Designing a nanobody against an ASCH domain protein

The target, an ASCH domain-containing protein from Nonomuraea cavernae: MELGTPGEMRRELTDLTLSGAKQATAGLLELDYHAENEALEHIGERLAVVDDSGARVAVVEVVGIRLVPFAGVPWEFALAEGEGYRSIEHWREVHRRFWAAEGCQIDDSSTVVCLWYRLVSL

The starting nanobody: QVQLVESGGGLVQAGGSLRLSCAASGFIDGIEALYWYRQAPGKEREWVAAIIASSGTTRYADSVKGRFTISRDNAKNTVYLQMNSLKPEDTAVYYCNVVKAVSPIISFHYWGQGTQVTVSA

Co-folded model of the target and the binder:
Amino acid sequence: MELGTPGEMRRELTDLTLSGAKQATAGLLELDYHAENEALEHIGERLAVVDDSGARVAVVEVVGIRLVPFAGVPWEFALAEGEGYRSIEHWREVHRRFWAAEGCQIDDSSTVVCLWYRLVSL
Amino acid sequence: QVQLVESGGGLVQAGGSLRLSCAASGFIDGIEALYWYRQAPGKEREWVAAIIASSGTTRYADSVKGRFTISRDNAKNTVYLQMNSLKPEDTAVYYCNVVKAVSPIISFHYWGQGTQVTVSA
């Protein structure tokens, strides 16, 4: 599991996960799964958190997964991300910009993979 | 719980067609996505076709685009995979998969038993 984009963002999001402040992450079904030939996670699955060198820095366990429309992403999920979102509208604005910068134009019906996890080991 | 039963597999010559069926039973509310996966001997399981439940949108892996069609009959709780222009490389066990919400934060994967498709040269 690679959080955010390489560099500072990945380092910051990884540190939030290691501290326990970040317990969730969002992906796009089309961009992060179908385009990458990646299967959806399942409950109880353990994922290596990797840094930019590919070194494992932590192990997390999947404790929740939902596939929801972008407009239906719940505020409780945005809170669990631990990234300081002020509202669900703020979460949507940030993620629309983030995915547009990744080359993916999304709309309210775009499918978000909401993944909840807990730290298992370093 | 959701039970999935695949059928329609068999032996077919290259260039032929098969239609796979997946009958779903049990508590089927809250389906988020429906997939066909396949697994060839010695290889990892891979998705080949998907229906996104919220939009009805269909998606295909590049290796099957234009040859395979996923569809759903909601009245019969059945998912189909029409496979045309079959190649020996399509030989695999095909699995039906449903991703279904059971709580505000939990969805489970449900799998059928698989059906064998063998494409001879």

Numbering runs sequentially along each chain, without an antibody scheme. The site spans the target's helical E30 and H34, a loop around L40 to I43, and a strand including I65, R66 and L67. The binder's CDR3 follows that strand, while CDR1, CDR2 and framework W47 meet the helix.

Every structure and binding effect here is a computational judgment of the interface, not a measurement. Each variant makes replacements in the parent, the best binder so far.

1. Would I106->V with H109->Q be a step backward? No, a large predicted step forward, and this becomes the parent. In CDR3, the smaller V106 still rests against target I43. Q109 gives up histidine's packing on the target loop and hydrogen-bonds to the backbone of L40 instead of E41. Neither replacement can be credited alone.

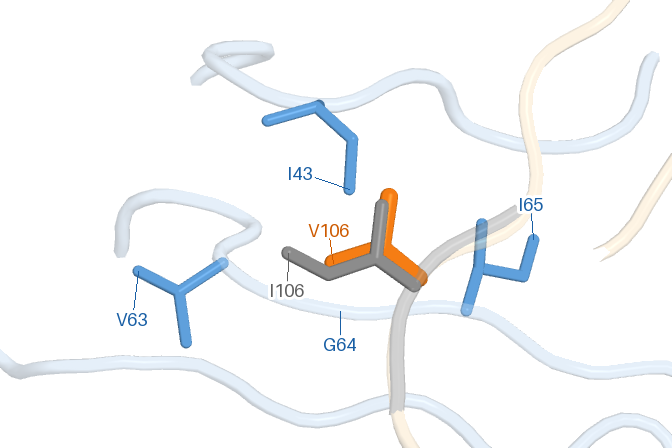
I106->V near target I43 and I65, with the old side chain gray, the new one orange and target residues blue. In every panel, a dashed line is a polar contact in that particular model; some don't hold up in repeat predictions, and the text doesn't count them.

2. What is the verdict on S103->G, P104->G and S107->N? Unfavorable: much weaker predicted binding, with no reliable placement on the target. In the parent, these CDR3 residues hydrogen-bond to target R66 and I65. Adjacent glycines may leave the loop too flexible to present its backbone.

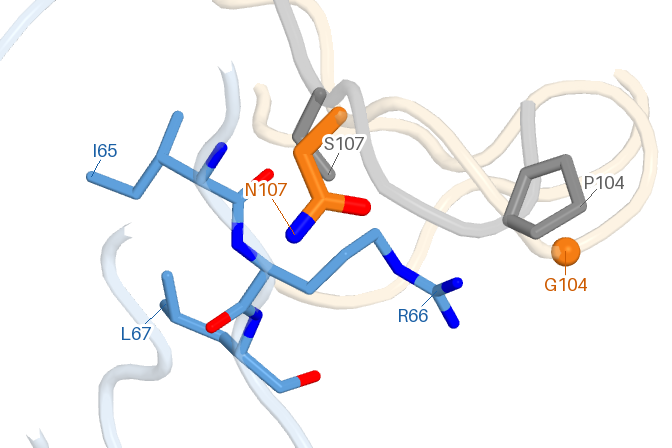
S107->N and P104->G overlaid on the parent's pose, near target I65, R66 and L67.

3. What do E32->V and Y35->F do to affinity? They lower it sharply in the prediction, leaving the pose uncertain. In CDR1, valine cannot make E32's salt bridge to target R66, and phenylalanine lacks the hydroxyl for Y35's hydrogen bond to target H34. Either loss could matter.

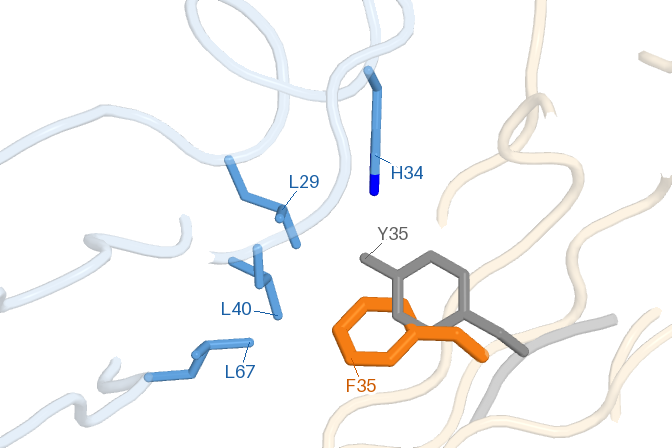
Y35->F near target L29, H34 and L40.

4. Do S103->R, P104->G and S107->N improve, impair or maintain binding? They likely impair it severely, and no dependable pose emerges. Arginine brings positive charge near target R66, but glycine at 103 fared badly too, so suspicion falls on the shared replacements, particularly the loss of rigid proline.

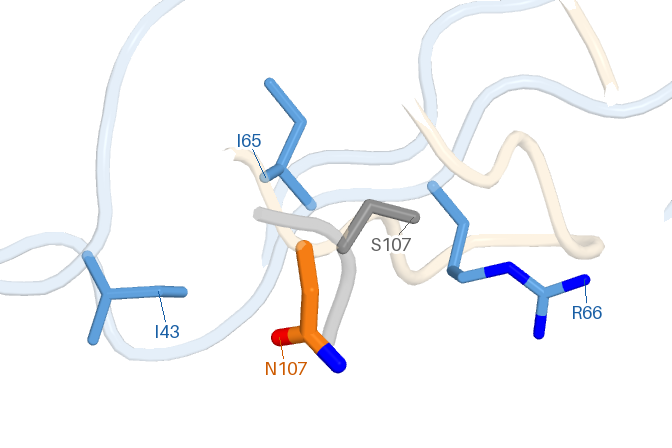
S107->N overlaid on the parent's pose, near target I43, I65 and R66.

5. Would Y35->N, I52->E and S107->F be expected to raise or lower binding? Lower it greatly, with no settled docking position. Asparagine lacks Y35's reach toward target H34, glutamate puts charge near target L29, which CDR2's I52 only grazes, and phenylalanine may crowd the target strand.

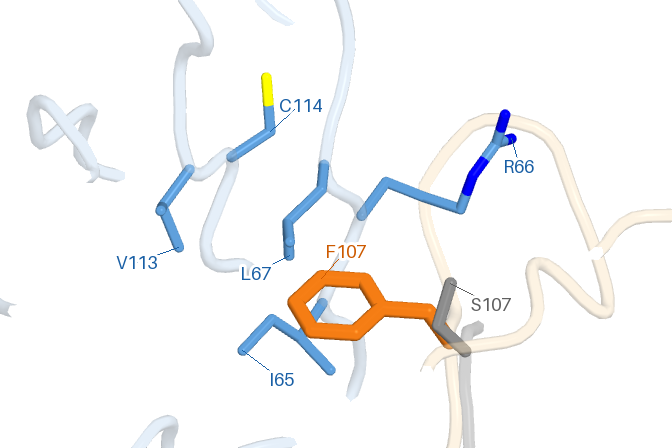
S107->F overlaid on the parent's pose, near target I65, R66 and L67.

6. After A33->Y, A50->T and P104->G, does the binder hold more or less avidly? Far less, the model suggests, and its placement is unclear. The alanines, in CDR1 and CDR2, only brush target L67 and H34, respectively. Larger residues may not fit, though losing proline could suffice.

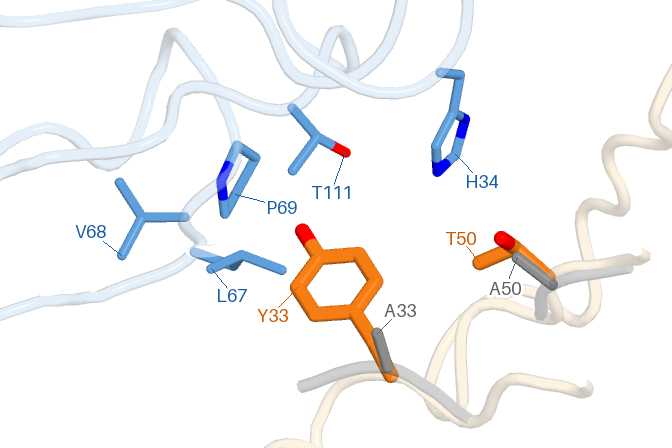
A33->Y and A50->T overlaid on the parent's pose, near target H34 and L67.

7. Would Y35->W with I52->L be a step backward? Yes, predicted binding worsens greatly. W35 still hydrogen-bonds to target H34 but rests against L29 and L40 instead, while L52 stays peripheral. Binder R45 and V99 even gain contacts, so the contacts do not readily explain the drop.

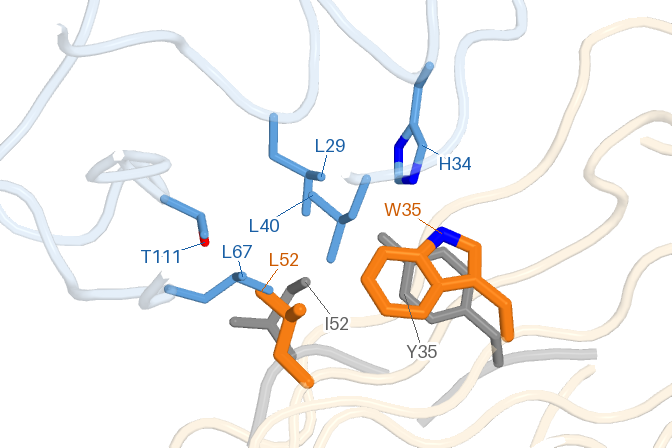
Y35->W and I52->L near target L29, H34, L40 and T111.

8. How do P104->G, S107->T and F108->E fare? Unfavorably: modelled binding is much weaker. The binder shifts, and these CDR3 positions lose steady contact with target R66, I65 and I43. Binder W47, S103 and V106 lose contacts too. A loosened loop is again a plausible cause.

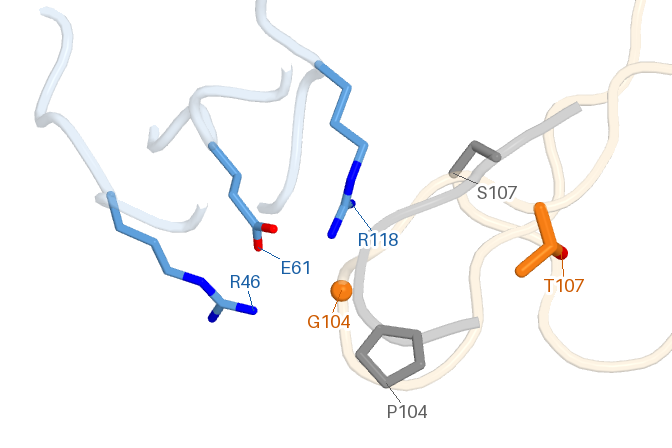
S107->T and P104->G, with the parent overlaid on the new pose, near target R46, E61 and R118.

9. What happens to affinity with R59->E, P104->S and I105->F? It is predicted to plunge, with no trustworthy pose. The charge reversal in CDR2 turns a salt bridge with target E30 into likely repulsion. Proline is lost again, and an aromatic ring replaces the isoleucine against target W116.

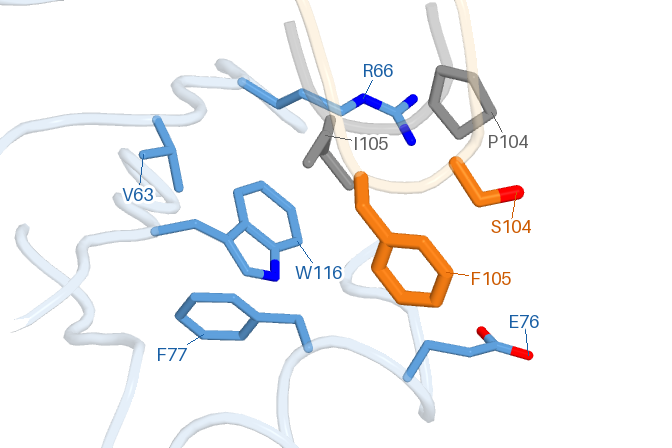
I105->F and P104->S near target V63, R66 and W116.

10. Are I52->N and V106->D likely to improve, impair or maintain binding? Likely to impair it badly, and the model cannot place the binder with confidence. I52 contributes little contact, so the likelier culprit is charged aspartate where V106 meets the hydrophobic target I43.

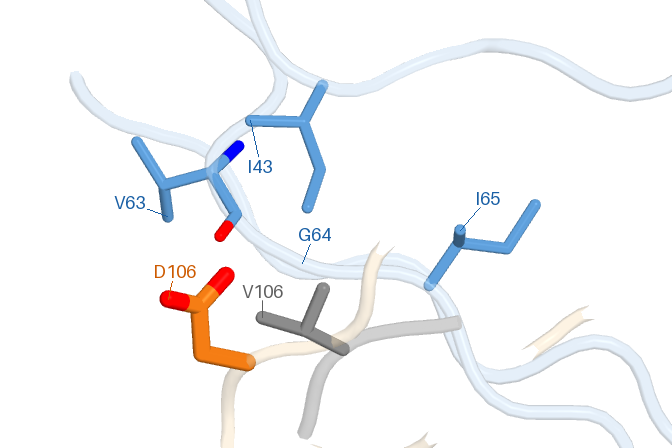
V106->D near target I43, V63 and I65.

11. Should E32->Y, S54->E and S107->N raise or lower binding? Lower it steeply, the prediction says, and the pose becomes doubtful. Tyrosine removes the charge E32 pairs with target R66 and may disturb its hydrogen bond to the target's L67 backbone. CDR2's S54 only skims target P69.

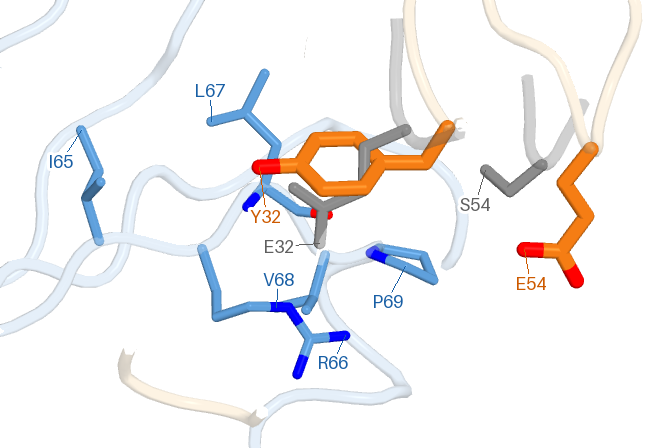
E32->Y and S54->E overlaid on the parent's pose, near target R66, L67 and P69.

12. With S54->A, S107->N and F108->E, is binding more or less avid? More avid, by prediction, and this becomes the parent. N107 preserves serine's hydrogen bonds and packing with target I65, A54 stays marginal, and E108 gives up contact with target I43. Binder V99 now meets target L40, while Q109 loses its bond there. Credit cannot be divided, but S107->N and F108->E are evidently tolerable, which points to their companions in the earlier losses.

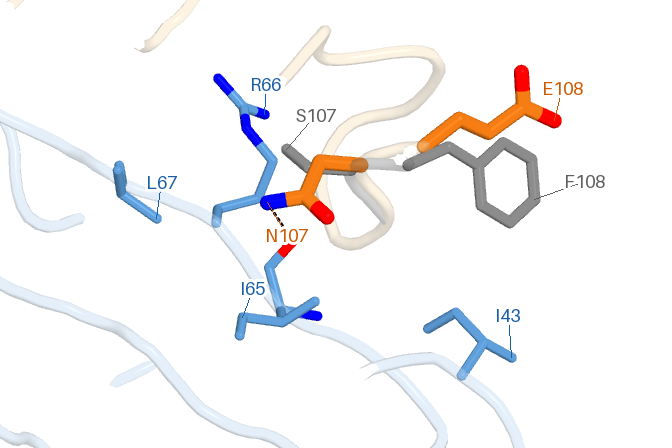
S107->N and F108->E near target I43, I65 and R66.

13. Would I105->R, V106->Y and N107->S set the binder back? Yes, far back in the model. The new residues keep their contacts with target W116, I43 and I65, but binder S103 loses its backbone hydrogen bond to target R66. Longer side chains may distort the loop, although the contacts explain little.

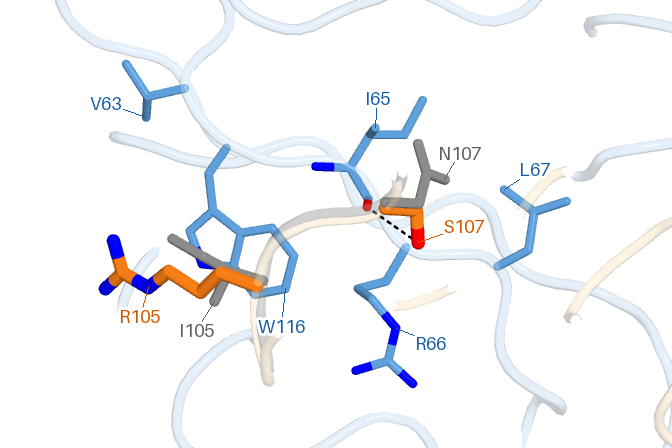
I105->R and N107->S near target I65, R66 and W116.

14. What is the verdict on E32->W with Y35->T? Unfavorable: far weaker computed binding and no credible pose. Tryptophan cannot form the salt bridge to target R66, and threonine is probably too short to reach target H34.

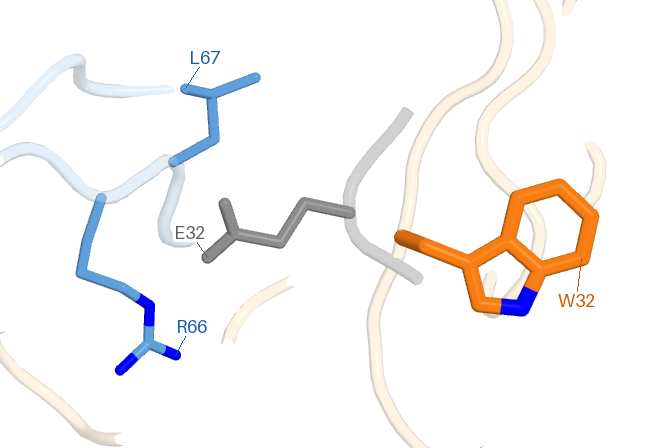
E32->W overlaid on the parent's pose, near target R66 and L67.

15. What do E32->Y and N107->W do to affinity? They cut the predicted affinity drastically, leaving the binder's position unresolved. The charge pairing with target R66 disappears again, and tryptophan may be too bulky where N107 lies against target I65.

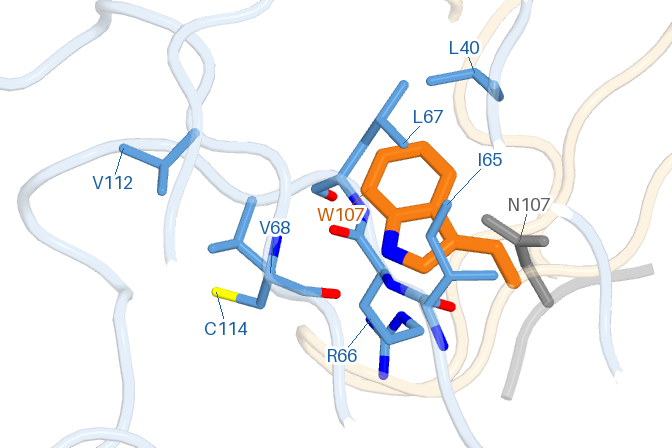
N107->W overlaid on the parent's pose, near target L40, I65 and L67.

16. Do R59->Y and S103->T improve, impair or maintain binding? They likely impair it. Y59 still lies against target E30 and H34 but loses the salt bridge, while T103 keeps the backbone hydrogen bond to target R66. The missing charge pair is the most evident explanation.

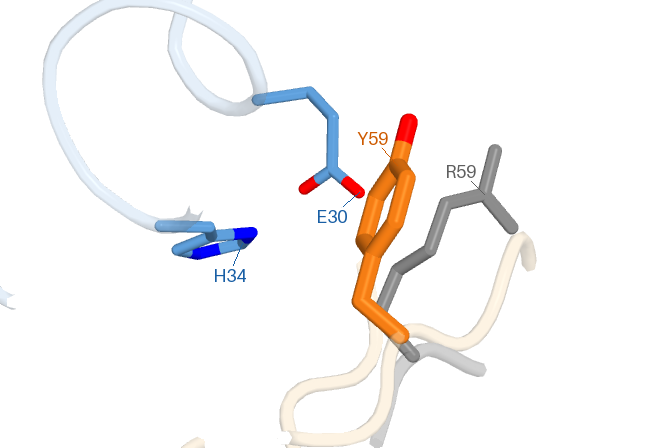
R59->Y near target E30 and H34.

17. Would V99->I and N107->S be expected to raise or lower binding? Lower it, most likely. In CDR3, I99 still meets target L40 and S107 still bonds to target I65. Binder Q109 regains its bond to the target's L40 backbone, while E32 packs less against target R66. These small shifts leave the cause unclear.

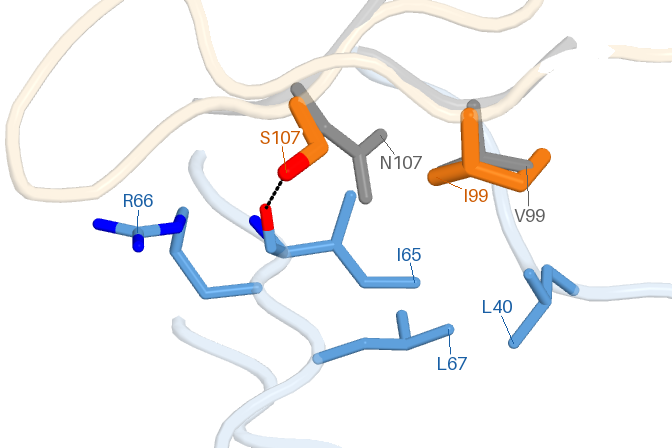
N107->S and V99->I near target L40, I65 and R66.

The best design is variant 12, which carries I106->V, H109->Q, S54->A, S107->N and F108->E. It is predicted to bind far better than the start, with a confidently modelled interface.

Its sequence: QVQLVESGGGLVQAGGSLRLSCAASGFIDGIEALYWYRQAPGKEREWVAAIIAASGTTRYADSVKGRFTISRDNAKNTVYLQMNSLKPEDTAVYYCNVVKAVSPIVNEQYWGQGTQVTVSA

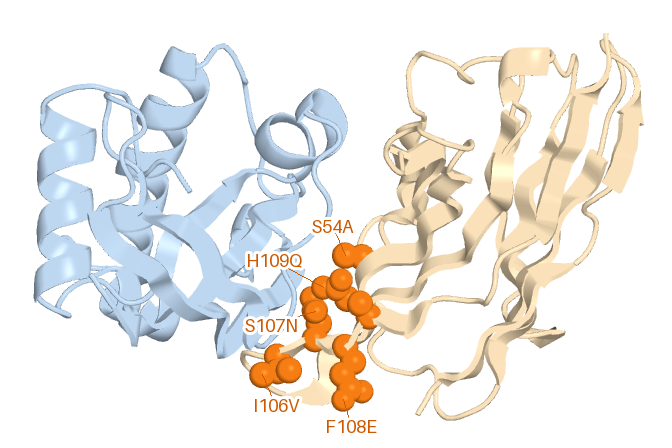
The final complex, with the target pale blue, the binder pale orange and side chains changed from the start as orange spheres.

What does this target want? Since replacements always came in groups, each preference is an inference. The predictions favor a CDR3 whose backbone pairs with target I65 at binder positions 105 and 107 and bonds to target R66 at 103 and 104, probably braced by P104. They favor modest hydrophobic side chains at binder I105, V106 and V99, against target W116, I43 and L40, and a small polar residue at 107, with asparagine in the best design. Glutamine suits binder 109, which bonds to the target loop's backbone, and 108 needs no aromatic ring.

Outside CDR3, the predictions favor complementary charges, binder E32 for target R66 and binder R59 for target E30, with binder Y35 and W47 against target H34. They argue against replacing E32, Y35, R59 or P104, putting charge or bulk at 105 or 106, and placing an aromatic residue at 107.